Q: The target is a bacterial Asp23/Gls24 family envelope stress response protein, or possibly one domain of it.

Target sequence: MSDLHVDGMGVSAGVVETIVAIATQEVDGVASVGSAKVSGLRGMISNKVSGNTGIDVHIGENDHLTIAVHIVALYGAVLPELAESVRAAISDAVTTQVGAHIDSIDVYVEGLKRDR

Starting minibinder: GPSFRIHYEFNFENPIARELYKLMKERNPDEIEKLKEDPEKYSIFLNKFVDKVDEIEDSSEDPLEVAEEKVDELAEFIKELLQ

The two are predicted to dock like this:
Amino acid sequence: MSDLHVDGMGVSAGVVETIVAIATQEVDGVASVGSAKVSGLRGMISNKVSGNTGIDVHIGENDHLTIAVHIVALYGAVLPELAESVRAAISDAVTTQVGAHIDSIDVYVEGLKRDR
Amino acid sequence: GPSFRIHYEFNFENPIARELYKLMKERNPDEIEKLKEDPEKYSIFLNKFVDKVDEIEDSSEDPLEVAEEKVDELAEFIKELLQ
């Protein structure tokens, strides 16, 4: 159930997660993708192979995608504008690189961080 | 297009931020809830809130007394936002 089939080709949820992570990290105002605590105790006891913690891609039975992304924003960002930029970047990357239909995009803003 | 939602799930690890936000909710509960209904205003408030946390951390004065001052400043700011 983790494969998406587009034009006779299988695309794993993990590949979609990677595309989403890269698109999100490129948006100005995003300090990081994922929670600051992802690599702590939860990371130590999880044996999931996904390298894109903080991104959740669900492939429905209709081959539509439901996407959730967790970000930490840079200090001073206008959060609704930042989140819309993230949504647009994800939509563009997934449409262009995967060609799949997206039912929803949820953006979770979990923190603010100064640029270091 | 797809449905789109923004969620604010802040985890305040900074103890000054945690205490200041607790005070804000205790003294301005209706205003905080009203801000959460307007993501743009909530975002503006949260950025101002972070500024006030920084001011407390940078101050050489009694942190408790400075925190009280910052709560008052934030409360006035919320009133301006909600007009």
């Amino acid at each position: 159930m983790s494969d998406l089939h587009v034009d006779g080709m299988g695309v794993s949820a993990g590949v979609v997660e990677t595309i989403v992570a890269i698109a999100t990290q490129e948006v100005d105002g995003v300090a990081s993708v994922g929670s600051a605590k992802v690599s702590g105790l939860r990371g130590m006891i999880s044996n999931k192979v996904s390298g894109n913690t903080g991104i959740d891609v669900h492939i429905g039975e209709n081959d539509h995608l439901t996407i959730a992304v967790h970000i930490v924003a840079l200090y001073g960002a206008v959060l609704p504008e930042l989140a819309e930029s993230v949504r647009a970047a994800i939509s563009d990357a997934v449409t262009t690189q995967v060609g799949a239909h997206i039912d929803s995009i949820d953006v979770y803003v979990e923190g603010l961080k100064r640029d270091r | 297009g797809p449905s789109f939602r923004i969620h604010y799930e802040f985890n305040f690890e900074n103890p000054i931020a945690r205490e200041l936000y607790k005070l804000m909710k205790e003294r301005n509960p209706d205003e905080i809830e009203k801000l959460k209904e307007d993501p743009e205003k909530y975002s503006i408030f949260l950025n101002k809130f972070v500024d006030k946390v920084d001011e407390i951390e940078d101050s050489s004065e009694d942190p408790l007394e400075v925190a009280e001052e910052k709560v008052d400043e934030l409360a006035e700011f919320i009133k301006e936002l909600l007009q």

A: Every structure and outcome here comes from prediction, not from laboratory measurement.

Q: What does changing the binder's histidine 7 to tyrosine do?

A: The modelled interface stays about the same. With either ring at this strand position, the binder has no reliable placement on the target. The starting design remains the incumbent.

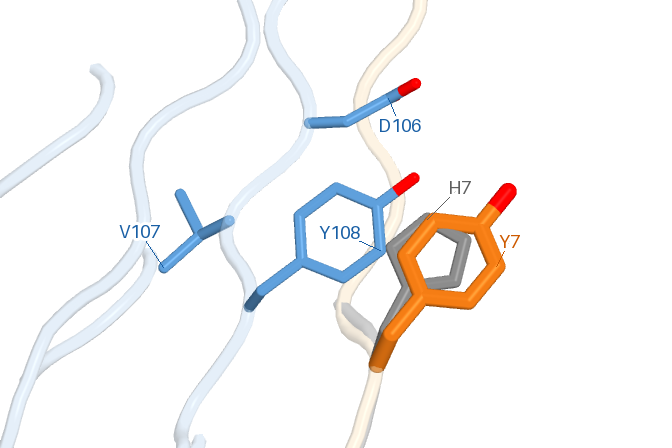
Histidine 7 to tyrosine, with the old side chain gray, the new one orange, and target Asp106, Val107 and Tyr108 blue. In every panel, a dashed line is a polar contact in that particular model; the discussion ignores those that don't recur across predictions.

Q: And that substitution with phenylalanine 4 to tyrosine and glutamate 9 to asparagine, in the flanking loops?

A: The modelled interface deteriorates. Placement is still uncertain, so contacts cannot say why.

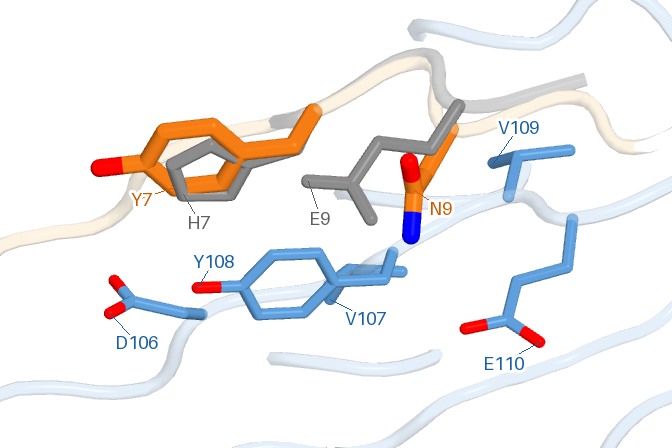
Histidine 7 to tyrosine and glutamate 9 to asparagine, beside target Asp106 through Glu110.

Q: What about glutamate 40 to tyrosine, in the third helix?

A: This improves the modelled interface and becomes the incumbent. The binder now takes a definite position, with Tyr40 against target Val78, Pro80 and Glu81. A ring probably suits the valine and proline better than a carboxylate, which Glu81 could also repel.

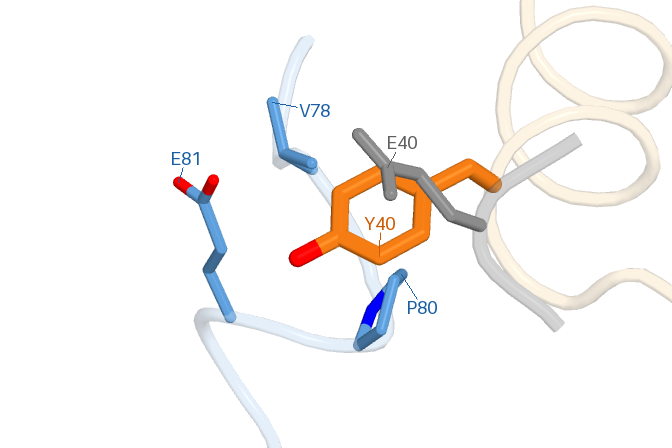
Glutamate 40 to tyrosine, with target Val78, Pro80 and Glu81.

Q: Suppose we add glycine 1 to serine, phenylalanine 4 to glutamate and phenylalanine 10 to leucine, all in loops?

A: The modelled interface improves greatly, and all three carry forward. Ser1 grazes target Glu84, while Glu4 gives up Phe4's contacts with target Ala83, Glu84, Arg87 and Val107. Phe10 covers target Val109 through Leu112, but Leu10 keeps only Glu110.

Backbone bonds to target Asp103 and Ile105 disappear, as binder Ile6 gains target Leu79 and Val109 and binder Asn47 gains Leu112. The binder may be settling into a better fit, though no single substitution can take the credit.

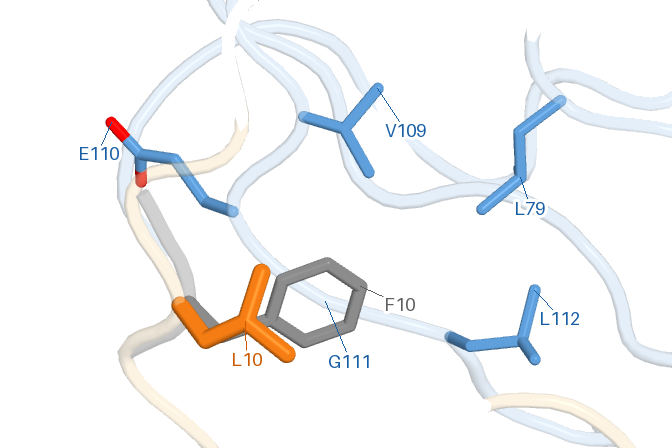
Phenylalanine 10 to leucine, with target Leu79 and Val109 through Leu112.

Q: How about arginine 5 to glutamine, asparagine 47 to leucine and valine 50 to leucine?

A: The modelled interface deteriorates sharply, and placement becomes unreliable. In the incumbent, Arg5 forms a salt bridge with target Asp106, Asn47 hydrogen-bonds to the target backbone at Gly76 and Ala77, and Val50 rests on target Tyr75 and Leu112. Lost polar bonds or added bulk could be responsible.

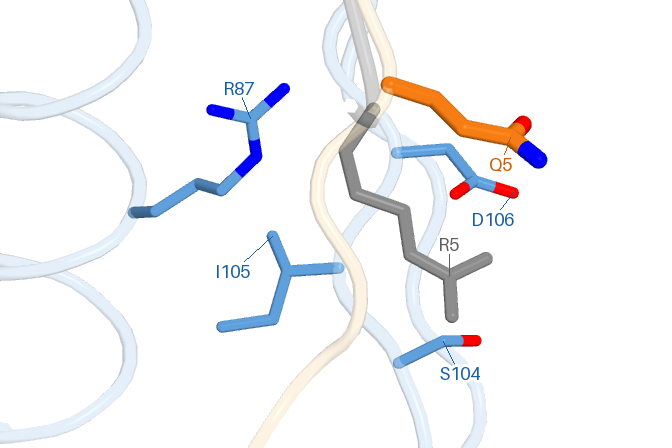
Arginine 5 to glutamine, near target Arg87 and Asp106.

Q: Serine 43 to lysine, in the third helix?

A: A large deterioration of the modelled interface follows, with no dependable docking. Binder Ser43 sits against target Leu79 and hydrogen-bonds to the backbone of Ala77 and Leu79. Lysine is probably too long for a site that fits a small hydroxyl.

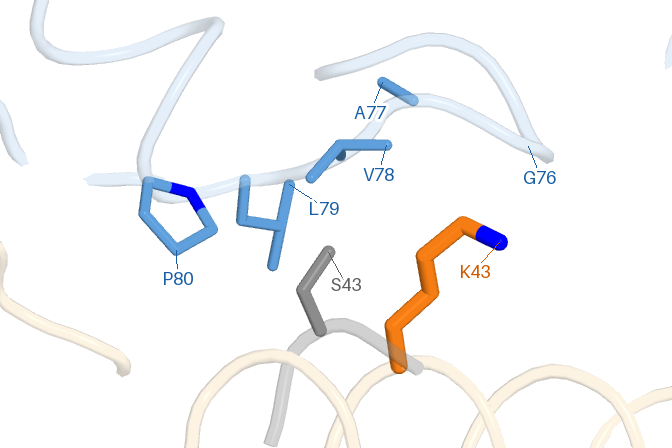
Serine 43 to lysine, with target Gly76 through Pro80.

Q: What happens with asparagine 47 to threonine?

A: The modelled interface is essentially unchanged, so Asn47 stays. Threonine keeps target Tyr75 but loses Leu112 and the bonds to Gly76 and Ala77, and binder Ser43 also loses its bond to Ala77. Those bonds appear dispensable here.

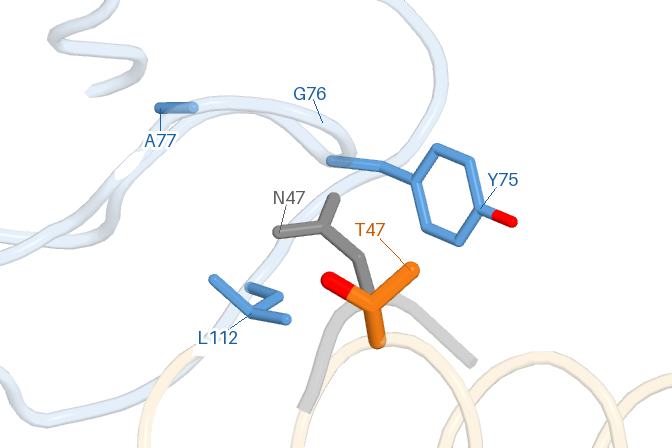
Asparagine 47 to threonine, with target Tyr75, Gly76, Ala77 and Leu112.

Q: And isoleucine 6 to valine, asparagine 11 to aspartate and tyrosine 40 to glutamate?

A: The modelled interface deteriorates severely, leaving the binder's position uncertain. Incumbent Ile6 touches target Leu79, Ala83 and Val109, and Asn11 pairs backbones with target Glu110. Undoing the helpful Tyr40 is a likely cause, but the shorter valine and the new acid near Glu110 may contribute.

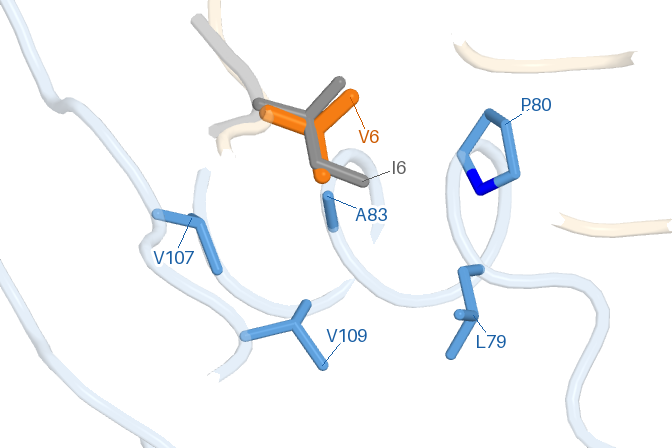
Isoleucine 6 to valine, near target Leu79, Ala83 and Val109.

Q: What of phenylalanine 12 to methionine, in a loop?

A: This mutant's modelled interface deteriorates. Phe12 brushes target Glu110, Gly111 and Leu112, whereas methionine makes no lasting contact, and binder Asn47 loses Leu112. The ring may help brace this region.

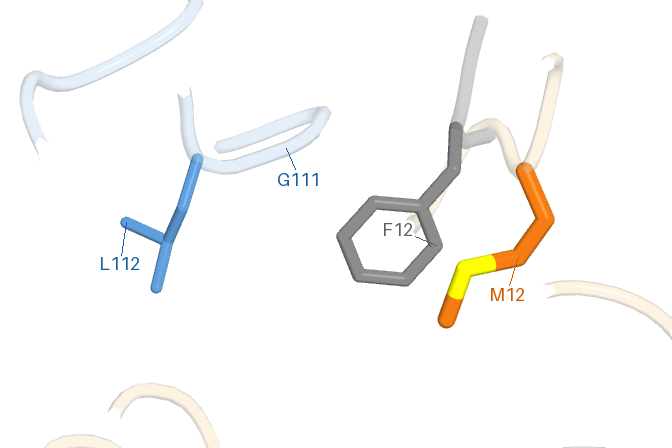
Phenylalanine 12 to methionine, beside target Gly111 and Leu112.

Q: How do glutamate 9 to glycine, methionine 24 to leucine and proline 39 to aspartate fare?

A: The modelled interface deteriorates markedly. Gly9 retains the backbone bond to target Val109 but loses the packing against Tyr108. Asp39 meets target Pro80 more fully than proline does, and position 24, in the first helix, stays off the interface. Hydrogen bonds to target Ala77, Asp106 and Val107 are lost, though one forms to Arg87. Glycine may loosen the adjoining strand, but its effect is not isolated.

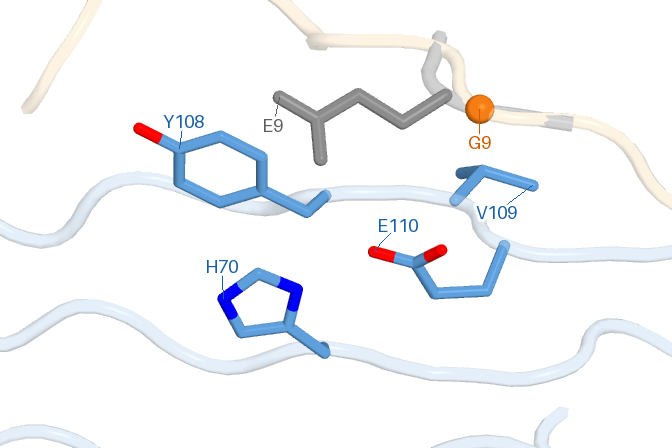
Glutamate 9 to glycine, with target His70 and Tyr108 through Glu110.

Q: Valine 50 to tryptophan, in the third helix?

A: The modelled interface deteriorates greatly. Tryptophan keeps target Tyr75 and Leu112, adding contact with Gly111 and a hydrogen bond to Tyr75. However, binder Asn47 and Asp51 stop packing against Tyr75, so the large ring seems to displace its neighbors.

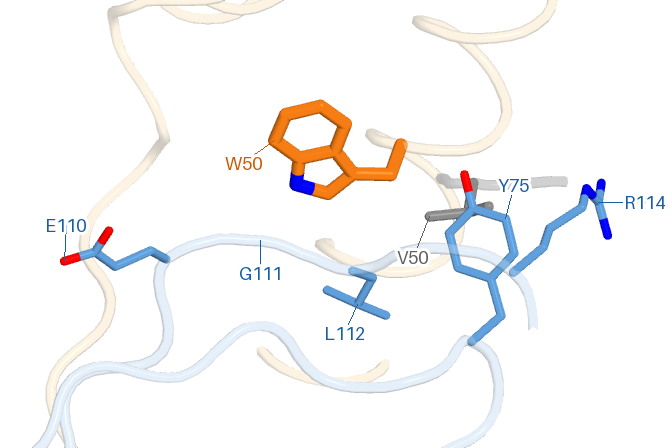
Valine 50 to tryptophan, near target Tyr75, Gly111 and Leu112.

Q: What does glutamate 9 to leucine do?

A: It makes the modelled interface deteriorate steeply. Leucine preserves the contacts with target Tyr108 and Val109, yet the binder shifts, its Tyr8 leaving Val109 and its Asn47 leaving Leu112. Local contacts do not explain the preference for glutamate.

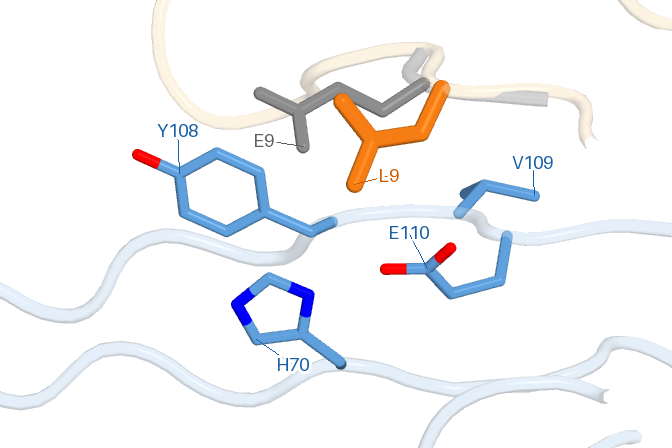
Glutamate 9 to leucine, with target His70 and Tyr108 through Glu110.

Q: And leucine 46 to tryptophan, in the third helix?

A: Here the modelled interface deteriorates sharply. Leu46 only skims target Leu79 and Leu112, while tryptophan presses on both, plus Val109 and Gly111. Binder Tyr8 loses Val109, Asn47 loses Leu112, and Glu9 nears the like-charged target Glu110, suggesting that bulk distorts the fit.

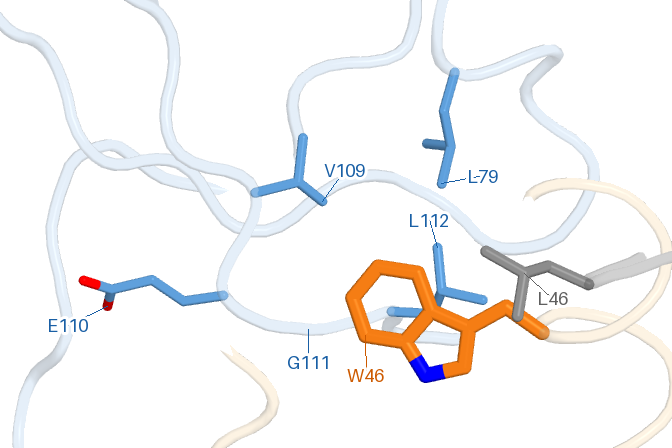
Leucine 46 to tryptophan, with target Leu79 and Val109 through Leu112.

Q: What about serine 1 to glycine, asparagine 47 to serine and aspartate 54 to glutamate?

A: The modelled interface suffers a large deterioration. Glu54 maintains the salt bridge to target Arg114, but Gly1 and Ser47 make no stable contact. Binder Tyr40, Ser43 and Asp51 also lose interactions with target Glu81, Ala77 and Tyr75, respectively. The helix may sit less snugly, though the cause cannot be singled out.

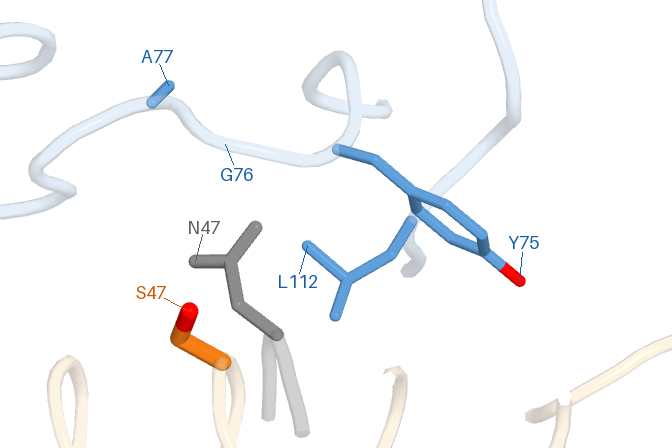
Asparagine 47 to serine, with target Tyr75, Gly76, Ala77 and Leu112.

Q: Isoleucine 6 to leucine, tyrosine 8 to phenylalanine and asparagine 47 to phenylalanine?

A: Together they make the modelled interface deteriorate severely. Leu6 trades target Leu79 and Val109 for Pro80, while Phe8 keeps tyrosine's contacts. Phe47 spreads over the target's Tyr75 loop without asparagine's hydrogen bonds. Since threonine does without those bonds, bulk at 47 or altered branching at 6 seems the likelier problem.

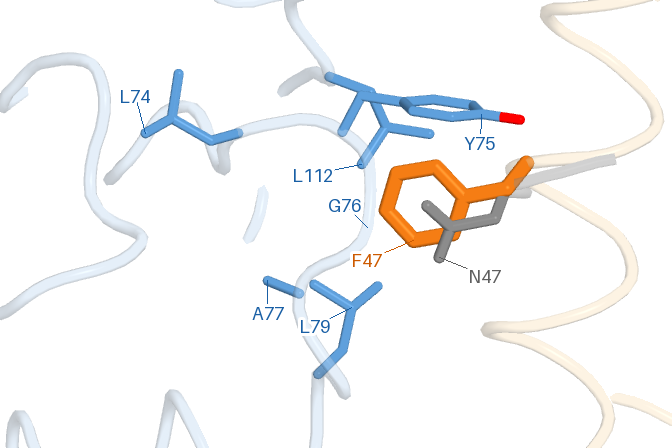
Asparagine 47 to phenylalanine, near target Tyr75, Leu79 and Leu112.

Q: How about histidine 7 to leucine, leucine 10 to asparagine and tyrosine 40 to tryptophan?

A: The modelled interface deteriorates greatly. Leu7 keeps the backbone pairing with target Val107 and Val109 but lacks histidine's hydrogen bond to Asp106. Asn10 only grazes target Val109 and Glu110, and Trp40 retains tyrosine's partners. Binder Ile6 slips off target Leu79 and Val109, so a disturbed strand is a plausible cause.

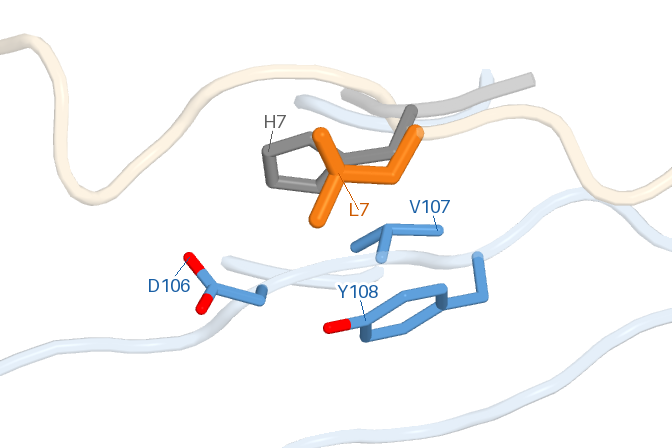
Histidine 7 to leucine, with target Asp106, Val107 and Tyr108.

Q: And leucine 46 to phenylalanine?

A: A steep deterioration of the modelled interface results. The ring leans on target Gly111 and Leu112, while binder Asn47 loses Leu112 and its bond to Ala77. As with tryptophan, binder Glu9 approaches target Glu110, again suggesting too little room for an aromatic.

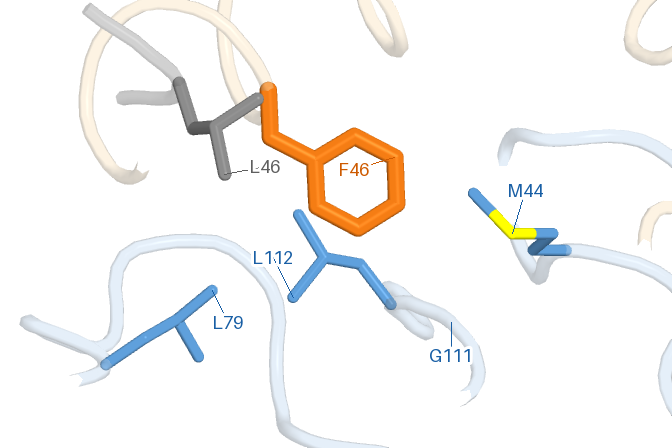
Leucine 46 to phenylalanine, near target Leu79, Gly111 and Leu112.

Q: What does asparagine 14 to glutamate do?

A: The modelled interface improves, making this mutant the incumbent. Neither residue at this loop position has a lasting target contact. Binder Leu10 gains target Gly111 and binder Tyr8 loses Val109, but these changes do not clearly explain the gain.

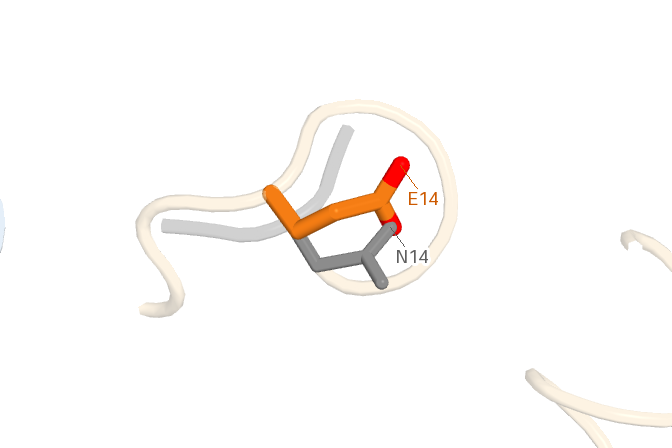
Asparagine 14 to glutamate, with no target residue near enough to draw.

Q: Which design is best overall?

A: This incumbent, whose modelled interface is confidently placed and greatly improved over the start. It carries glycine 1 to serine, phenylalanine 4 to glutamate, phenylalanine 10 to leucine, asparagine 14 to glutamate and glutamate 40 to tyrosine.

Its sequence: SPSERIHYELNFEEPIARELYKLMKERNPDEIEKLKEDPYKYSIFLNKFVDKVDEIEDSSEDPLEVAEEKVDELAEFIKELLQ

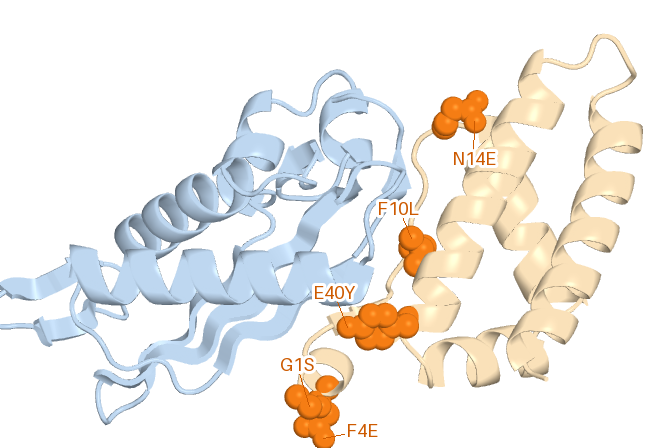
The final complex, with the target pale blue, the binder pale orange and side chains that differ from the start as orange spheres.

Q: What does this target want from a binder?

A: The predictions favor a strand and a helix working together. Binder residues 5 to 11 pair backbones with target Val107, Val109 and Glu110. Along that stretch, Arg5 and His7 offer polar partners to target Asp106, hydrophobic Ile6 meets Leu79, Ala83 and Val109, and Glu9 lies against Tyr108.

On the helix, they favor tyrosine at 40 over target Val78 and Pro80, a small hydroxyl at 43 for the target backbone, and modest aliphatic side chains at 46 and 50 near target Leu112. Asparagine or threonine serves at 47 against target Tyr75, and acids at 51 and 54 pair with target Arg114. In the loop, phenylalanine is preferred at 12 and glutamate at 14.

They disfavor glutamate at 40, lysine at 43, leucine at 9 and large rings at 46 or 50, where extra contacts seem to come at the expense of neighboring ones.